# Varying a nanobody against Fusobacterium 5-formyltetrahydrofolate cyclo-ligase

The target is 5-formyltetrahydrofolate cyclo-ligase, an enzyme of folate metabolism, from Fusobacterium. The site spans helices, strands and loops, and mixes charged side chains, hydrophobic patches and exposed backbone.

Target sequence: MDKNELRSMMKKMRDCLEENIWLEESMELCNKILGLEEYKKARKILSFMNFGSEIKIEILNKEILKAGKELYLPRIEKNGELSVIRYGENFSIGKFGIKEPIGKKYFGELDMIITPGLVFDRFGNRIGYGKGYYDRLFLNYPDTFKLAPIFNFQLLENIQVEEHDIALDMIITKNEILRIKKY

Starting nanobody (VHH, 126 residues): EVQLVESGGGLVQPGGSLRLSCAASGYTFSKDPMWWVRQAPGKGLEWVATISYDGIEKYYVDSVKGRFTISRDNAKKSLYLQMNSLRAEDTAVYYCARAGDDIGGIIYSLDEFEYRGQGTLVTVSS

In silico complex, binder last:
């Protein structure tokens, strides 16, 4: 199955999750992150804003702020690059009625990156949405702890990836916390 | 299979009203924000309105503020656009849309939306 067929299948499966299951599993995944020592120690966390059938990461984002940690969110700039923006208290409403974080680009260190995607394997490889935004972001944060909370069906044994792609450090499903060995 | 089917267009005089509908199927509609976009003859796509998944937050392009109202009924898997005080410049084919599979959290192009229907034509003419 090629990458595009795999993306379509995984998105279809995620789109068809019942709302109750989607919410319940999102809460379980966020609670697992809250219990991680890596999370407890982290002060500067890049997360994302969930859309559609993506995991409801908003649950975690609220807890990050409540704990007094620094929440960072991605913004796509006009040149197509992904920037990191510290979330203050509000969003601007950009073109198309899309919320975006307000602020200057942040170029400092991050302690943790919470990563979206469609397909993952047990080696920490991922197939994203096809634009390479996170692959390019990771080049600027090669040593930052990278995790993905995902639904069980998104985790495969092995996927084909580019030689230069940077793997995650951890994958979390409702059934397990998978720590990726790096050599 | 995701389907989005628009209806409710027609010919109307300036100052008149129309209500557009969009019937959604093939996915859990209540998890998605939804959009109305339009395309005037010979022009590119233009964003019209956005509604959050729960219907609480609504946003409009400046040219339609105060005249158009977006709404949704999650039980019926339906999206609506109430259009009042119509003007000749509102003449367009109207499409409903959801976020495409390509967003990773943020959308900056109308090409990143998923369009499934043929749209519904609104003509505002005296």
């Amino acid at each position: 199955m090629d990458k595009n067929e795999l993306r379509s299948m995984m998105k279809k499966m995620r789109d068809c999750l019942e709302e109750n299951i989607w919410l319940e599993e999102s809460m379980e995944l966020c609670n697992k992150i809250l219990g991680l020592e890596e999370y407890k120690k982290a002060r500067k966390i890049l997360s994302f804003m969930n859309f559609g059938s993506e995991i409801k990461i908003e649950i975690l984002n609220k807890e990050i702020l409540k704990a007094g940690k620094e929440l960072y969110l991605p913004r796509i700039e006009k040149n197509g690059e992904l920037s990191v923006i510290r979330y203050g208290e509000n969003f601007s409403i950009g073109k198309f009625g899309i919320k975006e974080p307000i602020g200057k680009k942040y170029f400092g260190e991050l302690d943790m990156i919470i990563t979206p995607g469609l397909v993952f394997d047990r080696f920490g490889n991922r197939i994203g949405y096809g634009k390479g935004y996170y692959d390019r972001l990771f080049l600027n944060y090669p040593d930052t702890f990278k995790l993905a909370p995902i639904f069980n069906f998104q985790l495969l044994e092995n996927i084909q990836v580019e030689e230069h792609d940077i793997a995650l450090d951890m994958i979390i499903t409702k059934n397990e916390i998978l720590r990726i060995k790096k050599y | 299979e995701v389907q989005l089917v628009e209806s409710g267009g027609g010919l109307v005089q300036p100052g008149g009203s129309l209500r557009l509908s969009c019937a959604a199927s093939g996915y859990t509609f209540s998890k998605d924000p939804m959009w109305w976009v339009r395309q005037a003859p010979g022009k590119g796509l233009e964003w019209v309105a956005t509604i959050s998944y729960d219907g609480i937050e609504k946003y409009y392009v400046d040219s339609v503020k105060g005249r158009f109202t977006i709404s949704r009924d999650n039980a019926k898997k339906s999206l609506y656009l109430q259009m009042n005080s119509l003007r000749a410049e509102d003449t367009a084919v109207y499409y409903c849309a959801r976020a495409g599979d390509d967003i990773g959290g943020i959308i900056y192009s109308l090409d990143e939306f998923e369009y499934r229907g043929q749209g519904t034509l609104v003509t505002v003419s005296s």

Residues are numbered sequentially along each chain, not by an antibody scheme. Every structure and every effect on binding here is computed rather than measured. Each step changes the binder and is compared with the reference, the best design up to that point.

1. Y27F, D32F and D102G alter CDR1 and CDR3. Binder Tyr27 rests on target Asp15, while Asp32 grazes target Gly52 and Ser53, and Asp102 grazes target Tyr129 and Lys131. As a result of these changes, predicted affinity is gained, and this design becomes the reference. Phe32 sits against target Asp15, Gly52 and Ser53, whereas Phe27 and Gly102 make only faint contact. Added packing and fewer negative charges near target Asp15 and Glu54 may both help, but no single change can be credited.

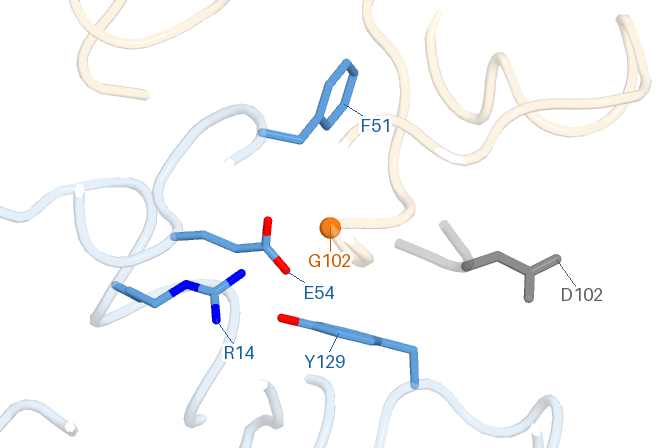
D102G near target Arg14, Phe51, Glu54 and Tyr129, with the old binder laid onto the new pose, the old side chain gray, the new orange and target residues blue. Each close-up shows one of several predicted models, with close polar atoms joined by dashes; a bond that most other predictions lack is treated as absent in the text.

2. F27V, I106N and Y115W come next. Binder Ile106 lies against target Pro74 and Ile76, while Phe27 and Tyr115 only skim the target. The binder carrying these changes is predicted to underperform the reference and is set aside. Asn106 leaves that hydrophobic patch, and binder Ile103 loses target Tyr129. A polar amide probably suits the patch poorly, and a new salt bridge from binder Asp101 to target Arg14 does not make up the difference.

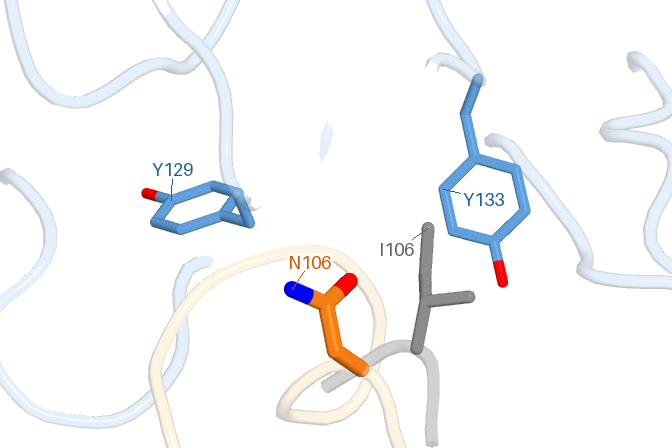
I106N with target Tyr129 and Tyr133, the old binder laid onto the new pose.

3. T50S trims a CDR2 residue that hydrogen-bonds to the backbone of target Phe96. The change has a roughly neutral influence on predicted binding, so the reference stays. Ser50 bonds to the backbone of target Gly97 instead, suggesting that either small hydroxyl side chain serves.

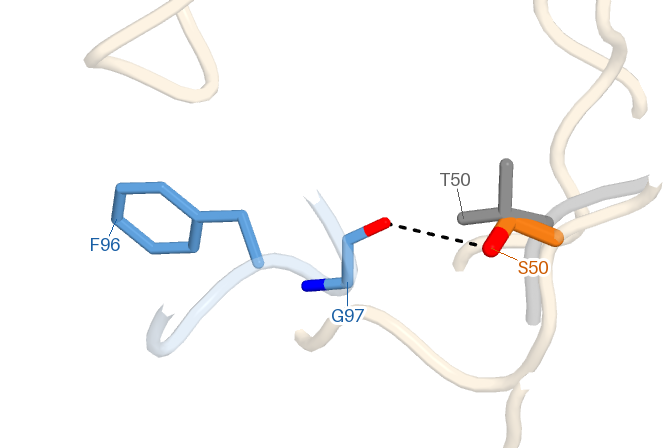
T50S beside target Phe96 and Gly97.

4. K31I replaces a CDR1 lysine that hydrogen-bonds to the backbone of target Arg14 and Leu17 and leans on target Glu19 and Trp22. As a result, computed affinity rises, and the change is kept. Ile31 fits against target Glu19, Trp22 and Ser53, and binder Thr28 settles onto target Leu17 and Glu18. Aliphatic packing beside the tryptophan appears to be worth more than the lysine's hydrogen bonds, perhaps because partly burying a charge is costly.

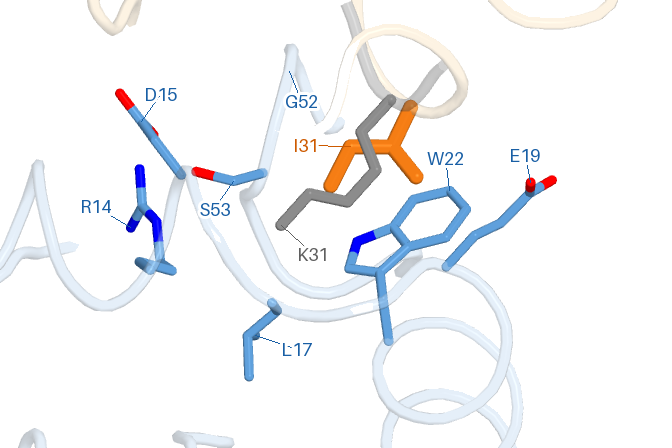
K31I among target Arg14, Leu17, Glu19, Trp22 and Ser53.

5. Y53V, G102S and S109P are tried together. Binder Tyr53 touches target Trp22 and hydrogen-bonds to target Lys56, while Gly102 and Ser109 make only glancing contacts. This variant about matches the reference in modelled binding and is not kept. Val53 and Pro109 have no lasting target contact, but Ser102 meets target Phe51 and the backbone of binder Gly105 bonds to target Glu54. Gains and losses may cancel.

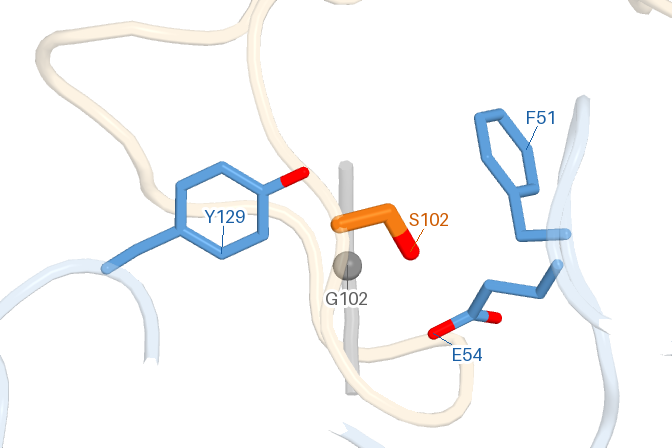
G102S near target Phe51, Glu54 and Tyr129.

6. Y53I and E112F replace that same tyrosine and a CDR3 glutamate with no stable partner on the target. The pair has little influence on predicted binding, and the reference stands. Ile53 keeps target Trp22 but loses the bond to Lys56, while Phe112 reaches target Phe96 and Ile98. Extra hydrophobic contact evidently does not guarantee a better prediction.

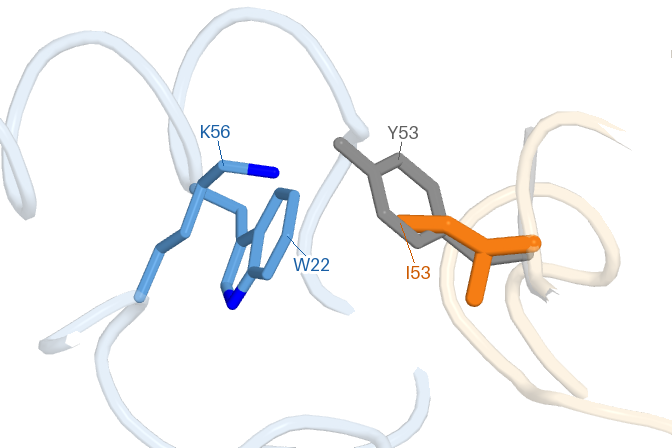
Y53I with target Trp22 and Lys56.

7. F27H, T28I and I106E follow. Binder Phe27 brushes target Asp15 and Cys16, Thr28 hydrogen-bonds to the backbone of target Asp15, Cys16 and Leu17, and Ile106 covers target Pro74, Arg75 and Ile76. With these changes, predicted affinity is lost, so they are dropped. His27 rests on target Asp15. Ile28 retains the main-chain bond to that residue but has no hydroxyl for the other bonds, and Glu106 moves to target Tyr129. Both the missing hydroxyl and the vacated hydrophobic patch are plausible causes.

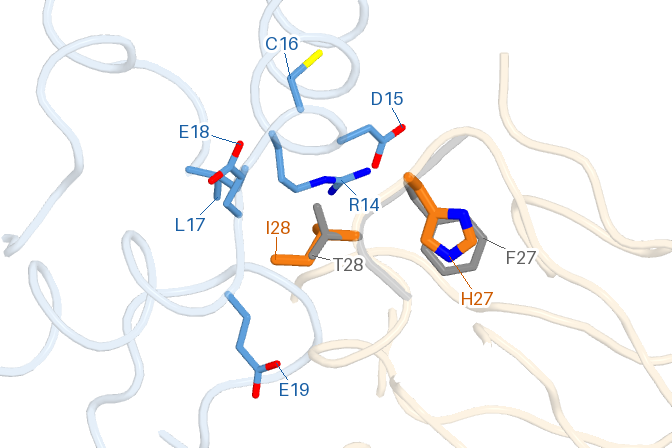
T28I and F27H along target residues Arg14 to Glu19.

8. T28L, Y59F and R98K again replace the hydrogen-bonding threonine, along with a tyrosine on target Ile93 and an arginine salt-bridged to target Asp15. This binder is predicted to fall far short of the reference and is discarded. Phe59 and Lys98 preserve those contacts, whereas Leu28 loses the side-chain bonds to the target backbone. Position 28 is therefore the likeliest cause, though it is not tested alone.

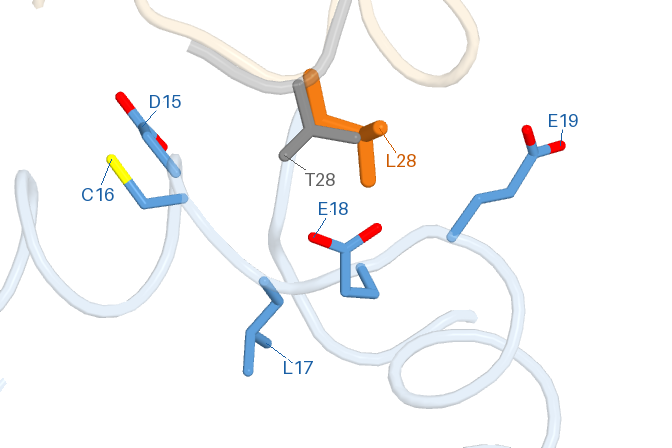
T28L along target residues Asp15 to Glu19.

9. T28F, I103V and G104L combine another change at Thr28 with two in CDR3. Binder Ile103 contacts target Tyr129, Tyr133 and Tyr134, and Gly104 pairs its backbone with that of target Met49. The set strongly disfavors modelled binding and is not kept. Phe28 loses even the main-chain bond to target Asp15, Val103 loses target Tyr133, and Leu104 lies on target Pro74 and Ile76. Neither Leu104 nor binder Gly105 now bonds to target Met49, so added bulk may disrupt backbone pairing in both loops.

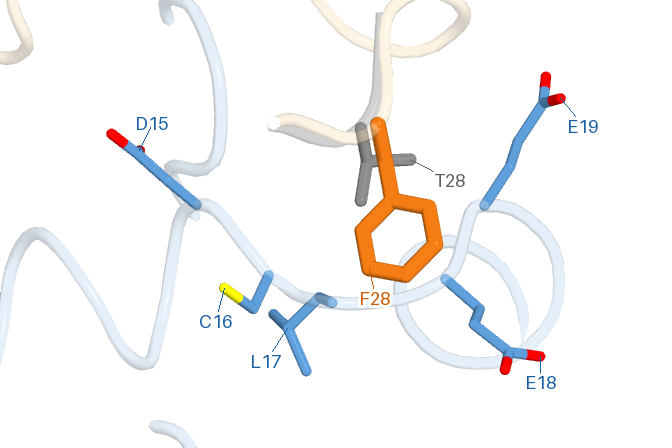
T28F along target residues Asp15 to Glu19.

10. W35Y, I103P and E112D come together. Binder Trp35 touches target Phe51 and hydrogen-bonds to the backbone of target Phe96, Ile103 sits among the target tyrosines, and Glu112 is unengaged. As a result of the changes, expected affinity falls, and the reference stays. Tyr35 keeps target Phe51 but loses the hydrogen bond, Pro103 loses target Tyr133, and Asp112 finds no partner. The missing indole NH or proline's constrained backbone could be responsible.

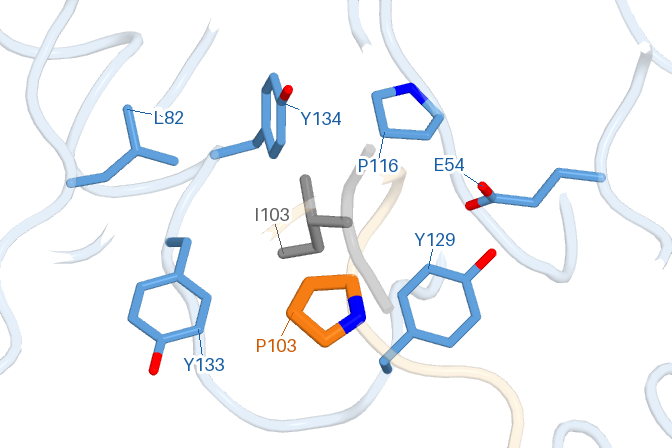
I103P near target Pro116, Tyr129, Tyr133 and Tyr134.

11. E112D alone shortens the unengaged glutamate. The binder carrying it roughly equals the reference in predicted binding and is not adopted. Asp112 still holds nothing on the target, which points to W35Y, I103P or both as the source of the loss in step 10.

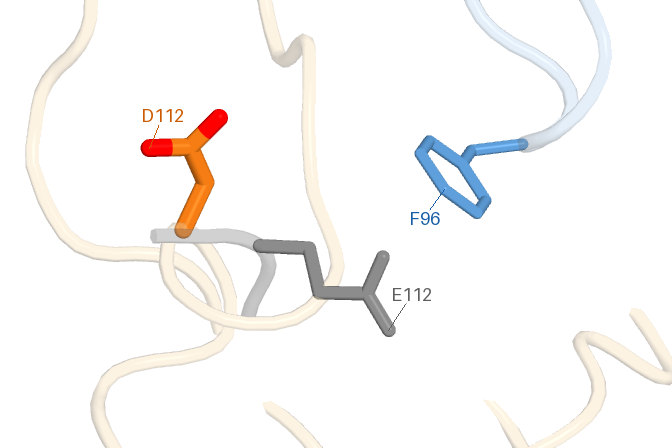
E112D with target Phe96.

12. I31W and D101F introduce aromatic rings. Binder Ile31 lies against target Glu19, Trp22 and Ser53, and Asp101 against target Lys11 and Tyr129. The pair heavily disfavors computed binding and is dropped. Trp31 touches more of the target, but binder Thr28 loses its side-chain bonds to the backbone of target Asp15 and Cys16. Phe101 rests on the charged target residues Lys11 and Asp15. The large indole may crowd CDR1 out of position, although Phe101 could also contribute.

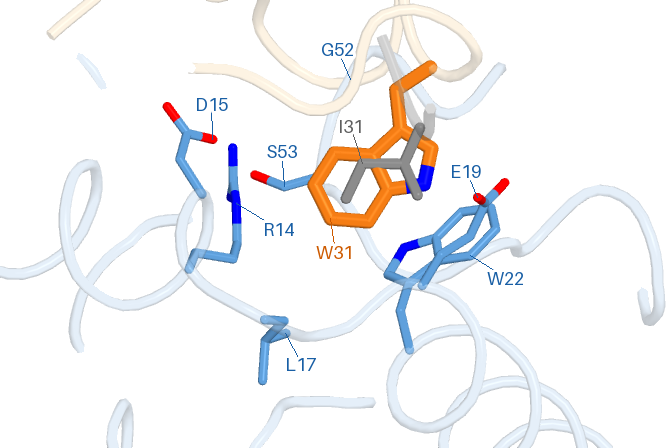
I31W among target Asp15, Leu17, Glu19, Trp22, Gly52 and Ser53.

13. G102V and Y108D both alter CDR3. Binder Gly102 only skims target Phe51, Glu54 and Tyr129, and Tyr108 has no persistent contact. With these changes, predicted affinity is gained, and both carry forward. Val102 presses on target Phe51, while Asp108 forms a salt bridge with target Lys131 and a hydrogen bond with target Tyr133. Binder Glu112 also pairs with that lysine, and binder Ile103 and Ile106 reach target Pro116 and Leu82, respectively. Closer packing and complementary charge may share the benefit.

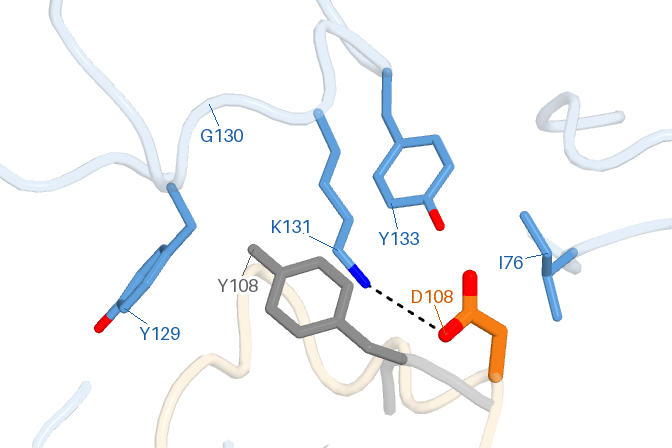
Y108D near target Ile76, Tyr129, Lys131 and Tyr133.

14. I31L, Y53E and G105N involve all three CDRs. Binder Ile31 and Tyr53 both touch target Trp22, Tyr53 also bonds to target Lys56, and Gly105 pairs with the backbone of target Met49. This variant is predicted to outperform the reference and replaces it. Leu31 keeps the isoleucine's contacts, and Glu53 merely grazes target Gly52. Asn105 preserves the backbone pairing, lies against target Met49 and Phe51, and bonds to the backbone of target Lys99. Those additions offer a likely explanation, but no variant separates the three changes.

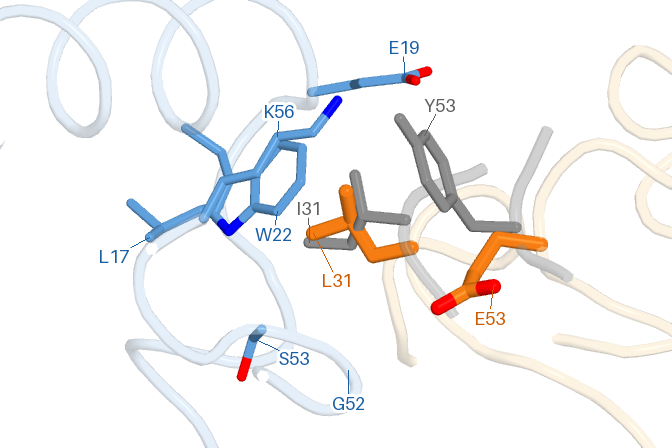
I31L and Y53E near target Glu19, Trp22, Gly52, Ser53 and Lys56.

15. L31H, A99Y and D101M are next. Binder Leu31 contacts target Glu19, Trp22 and Ser53, Ala99 contacts target Phe51, and Asp101 contacts target Tyr129. The changes strongly disfavor predicted binding, so the reference stands. His31 loses target Ser53, Tyr99 stays on target Phe51, Met101 extends to target Arg7 and Lys11, and binder Phe113 comes off target Phe96. Polarity at position 31 or crowding in CDR3 could be at fault.

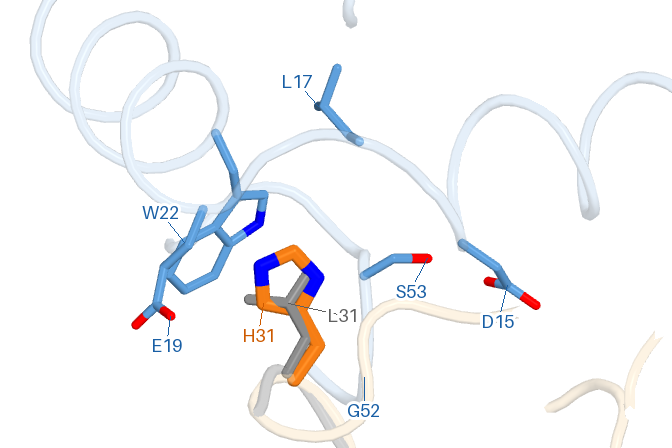
L31H near target Glu19, Trp22 and Ser53.

16. L31T alone replaces that leucine, which lies on target Glu19, Trp22 and Ser53. As a result, modelled affinity drops sharply, and the change is rejected. Thr31 keeps the first two contacts but no longer reaches the serine. So modest a difference hardly explains the size of the loss, though a shorter, more polar side chain probably covers this surface less well.

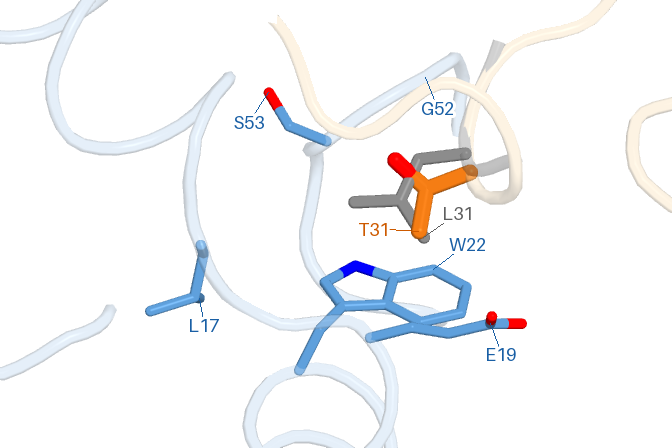
L31T near target Leu17, Glu19, Trp22, Gly52 and Ser53.

17. F32W enlarges a CDR1 ring that rests on target Asp15 and Gly52. The binder carrying it about matches the reference in predicted binding, and Phe32 stays. Trp32 trades target Asp15 for Phe51, which binder Ile107 now also touches, while binder Thr28 loses its bond to target Cys16. The exchange seems roughly even.

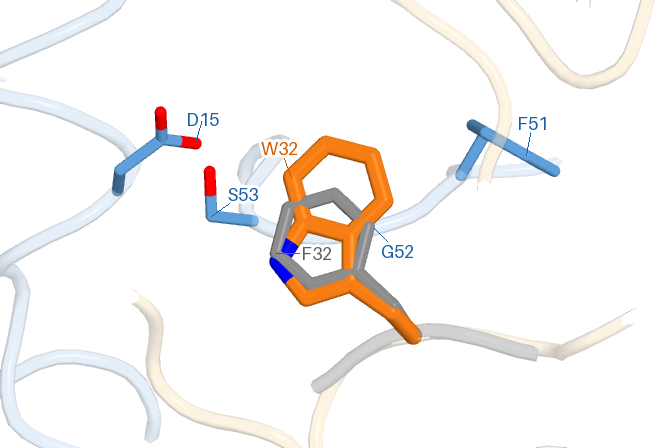
F32W with target Asp15, Phe51, Gly52 and Ser53.

The best design is the one from step 14, which is predicted to bind far better than the start. Relative to the start, it carries Y27F, K31L, D32F, Y53E, D102V, G105N and Y108D.

Final sequence: EVQLVESGGGLVQPGGSLRLSCAASGFTFSLFPMWWVRQAPGKGLEWVATISEDGIEKYYVDSVKGRFTISRDNAKKSLYLQMNSLRAEDTAVYYCARAGDVIGNIIDSLDEFEYRGQGTLVTVSS

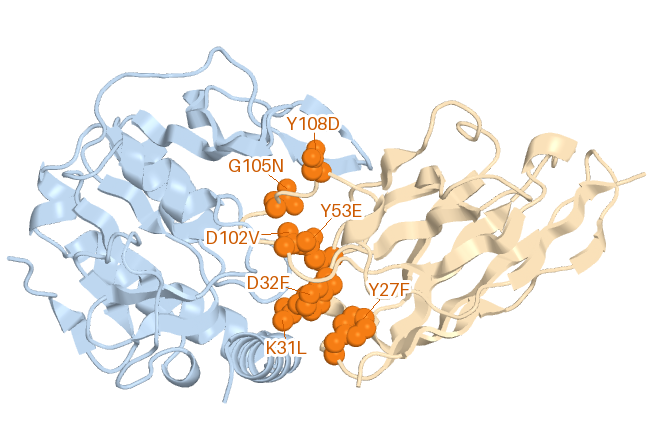
The whole final complex, with the target pale blue, the binder pale orange and the side chains that differ from the start as orange spheres.

In CDR1, the predictions favor threonine at binder position 28, where its hydroxyl meets the target backbone from Asp15 to Leu17. They favor a medium-sized aliphatic residue, leucine or isoleucine, at position 31 beside target Trp22, and accept phenylalanine or tryptophan at 32. Binder Trp35, Trp47, Ile107, Leu110 and Phe113 surround target Phe96, with threonine or serine at 50 bonding to the nearby backbone.

In CDR3, the favored design places hydrophobic Val102 on target Phe51, Ile103 on target Pro116, Tyr129 and Tyr134, and Ile106 on target Ile76 and Leu82. Between them, binder Gly104 and Asn105 supply hydrogen bonds. Salt bridges join binder Glu57, Arg98 and Glu112 to target Lys99, Asp15 and Lys131, respectively. Binder position 53, in CDR2, appears tolerant.

The clearest thing to avoid is threonine at binder position 31. On evidence from combined changes only, the predictions also disfavor hydrophobic replacements at 28, rings at 31, bulk at 104 and polar or charged residues at 106. Overall, they favor side chains that fill the target's hydrophobic patches while leaving the hydrogen bonds to its backbone intact.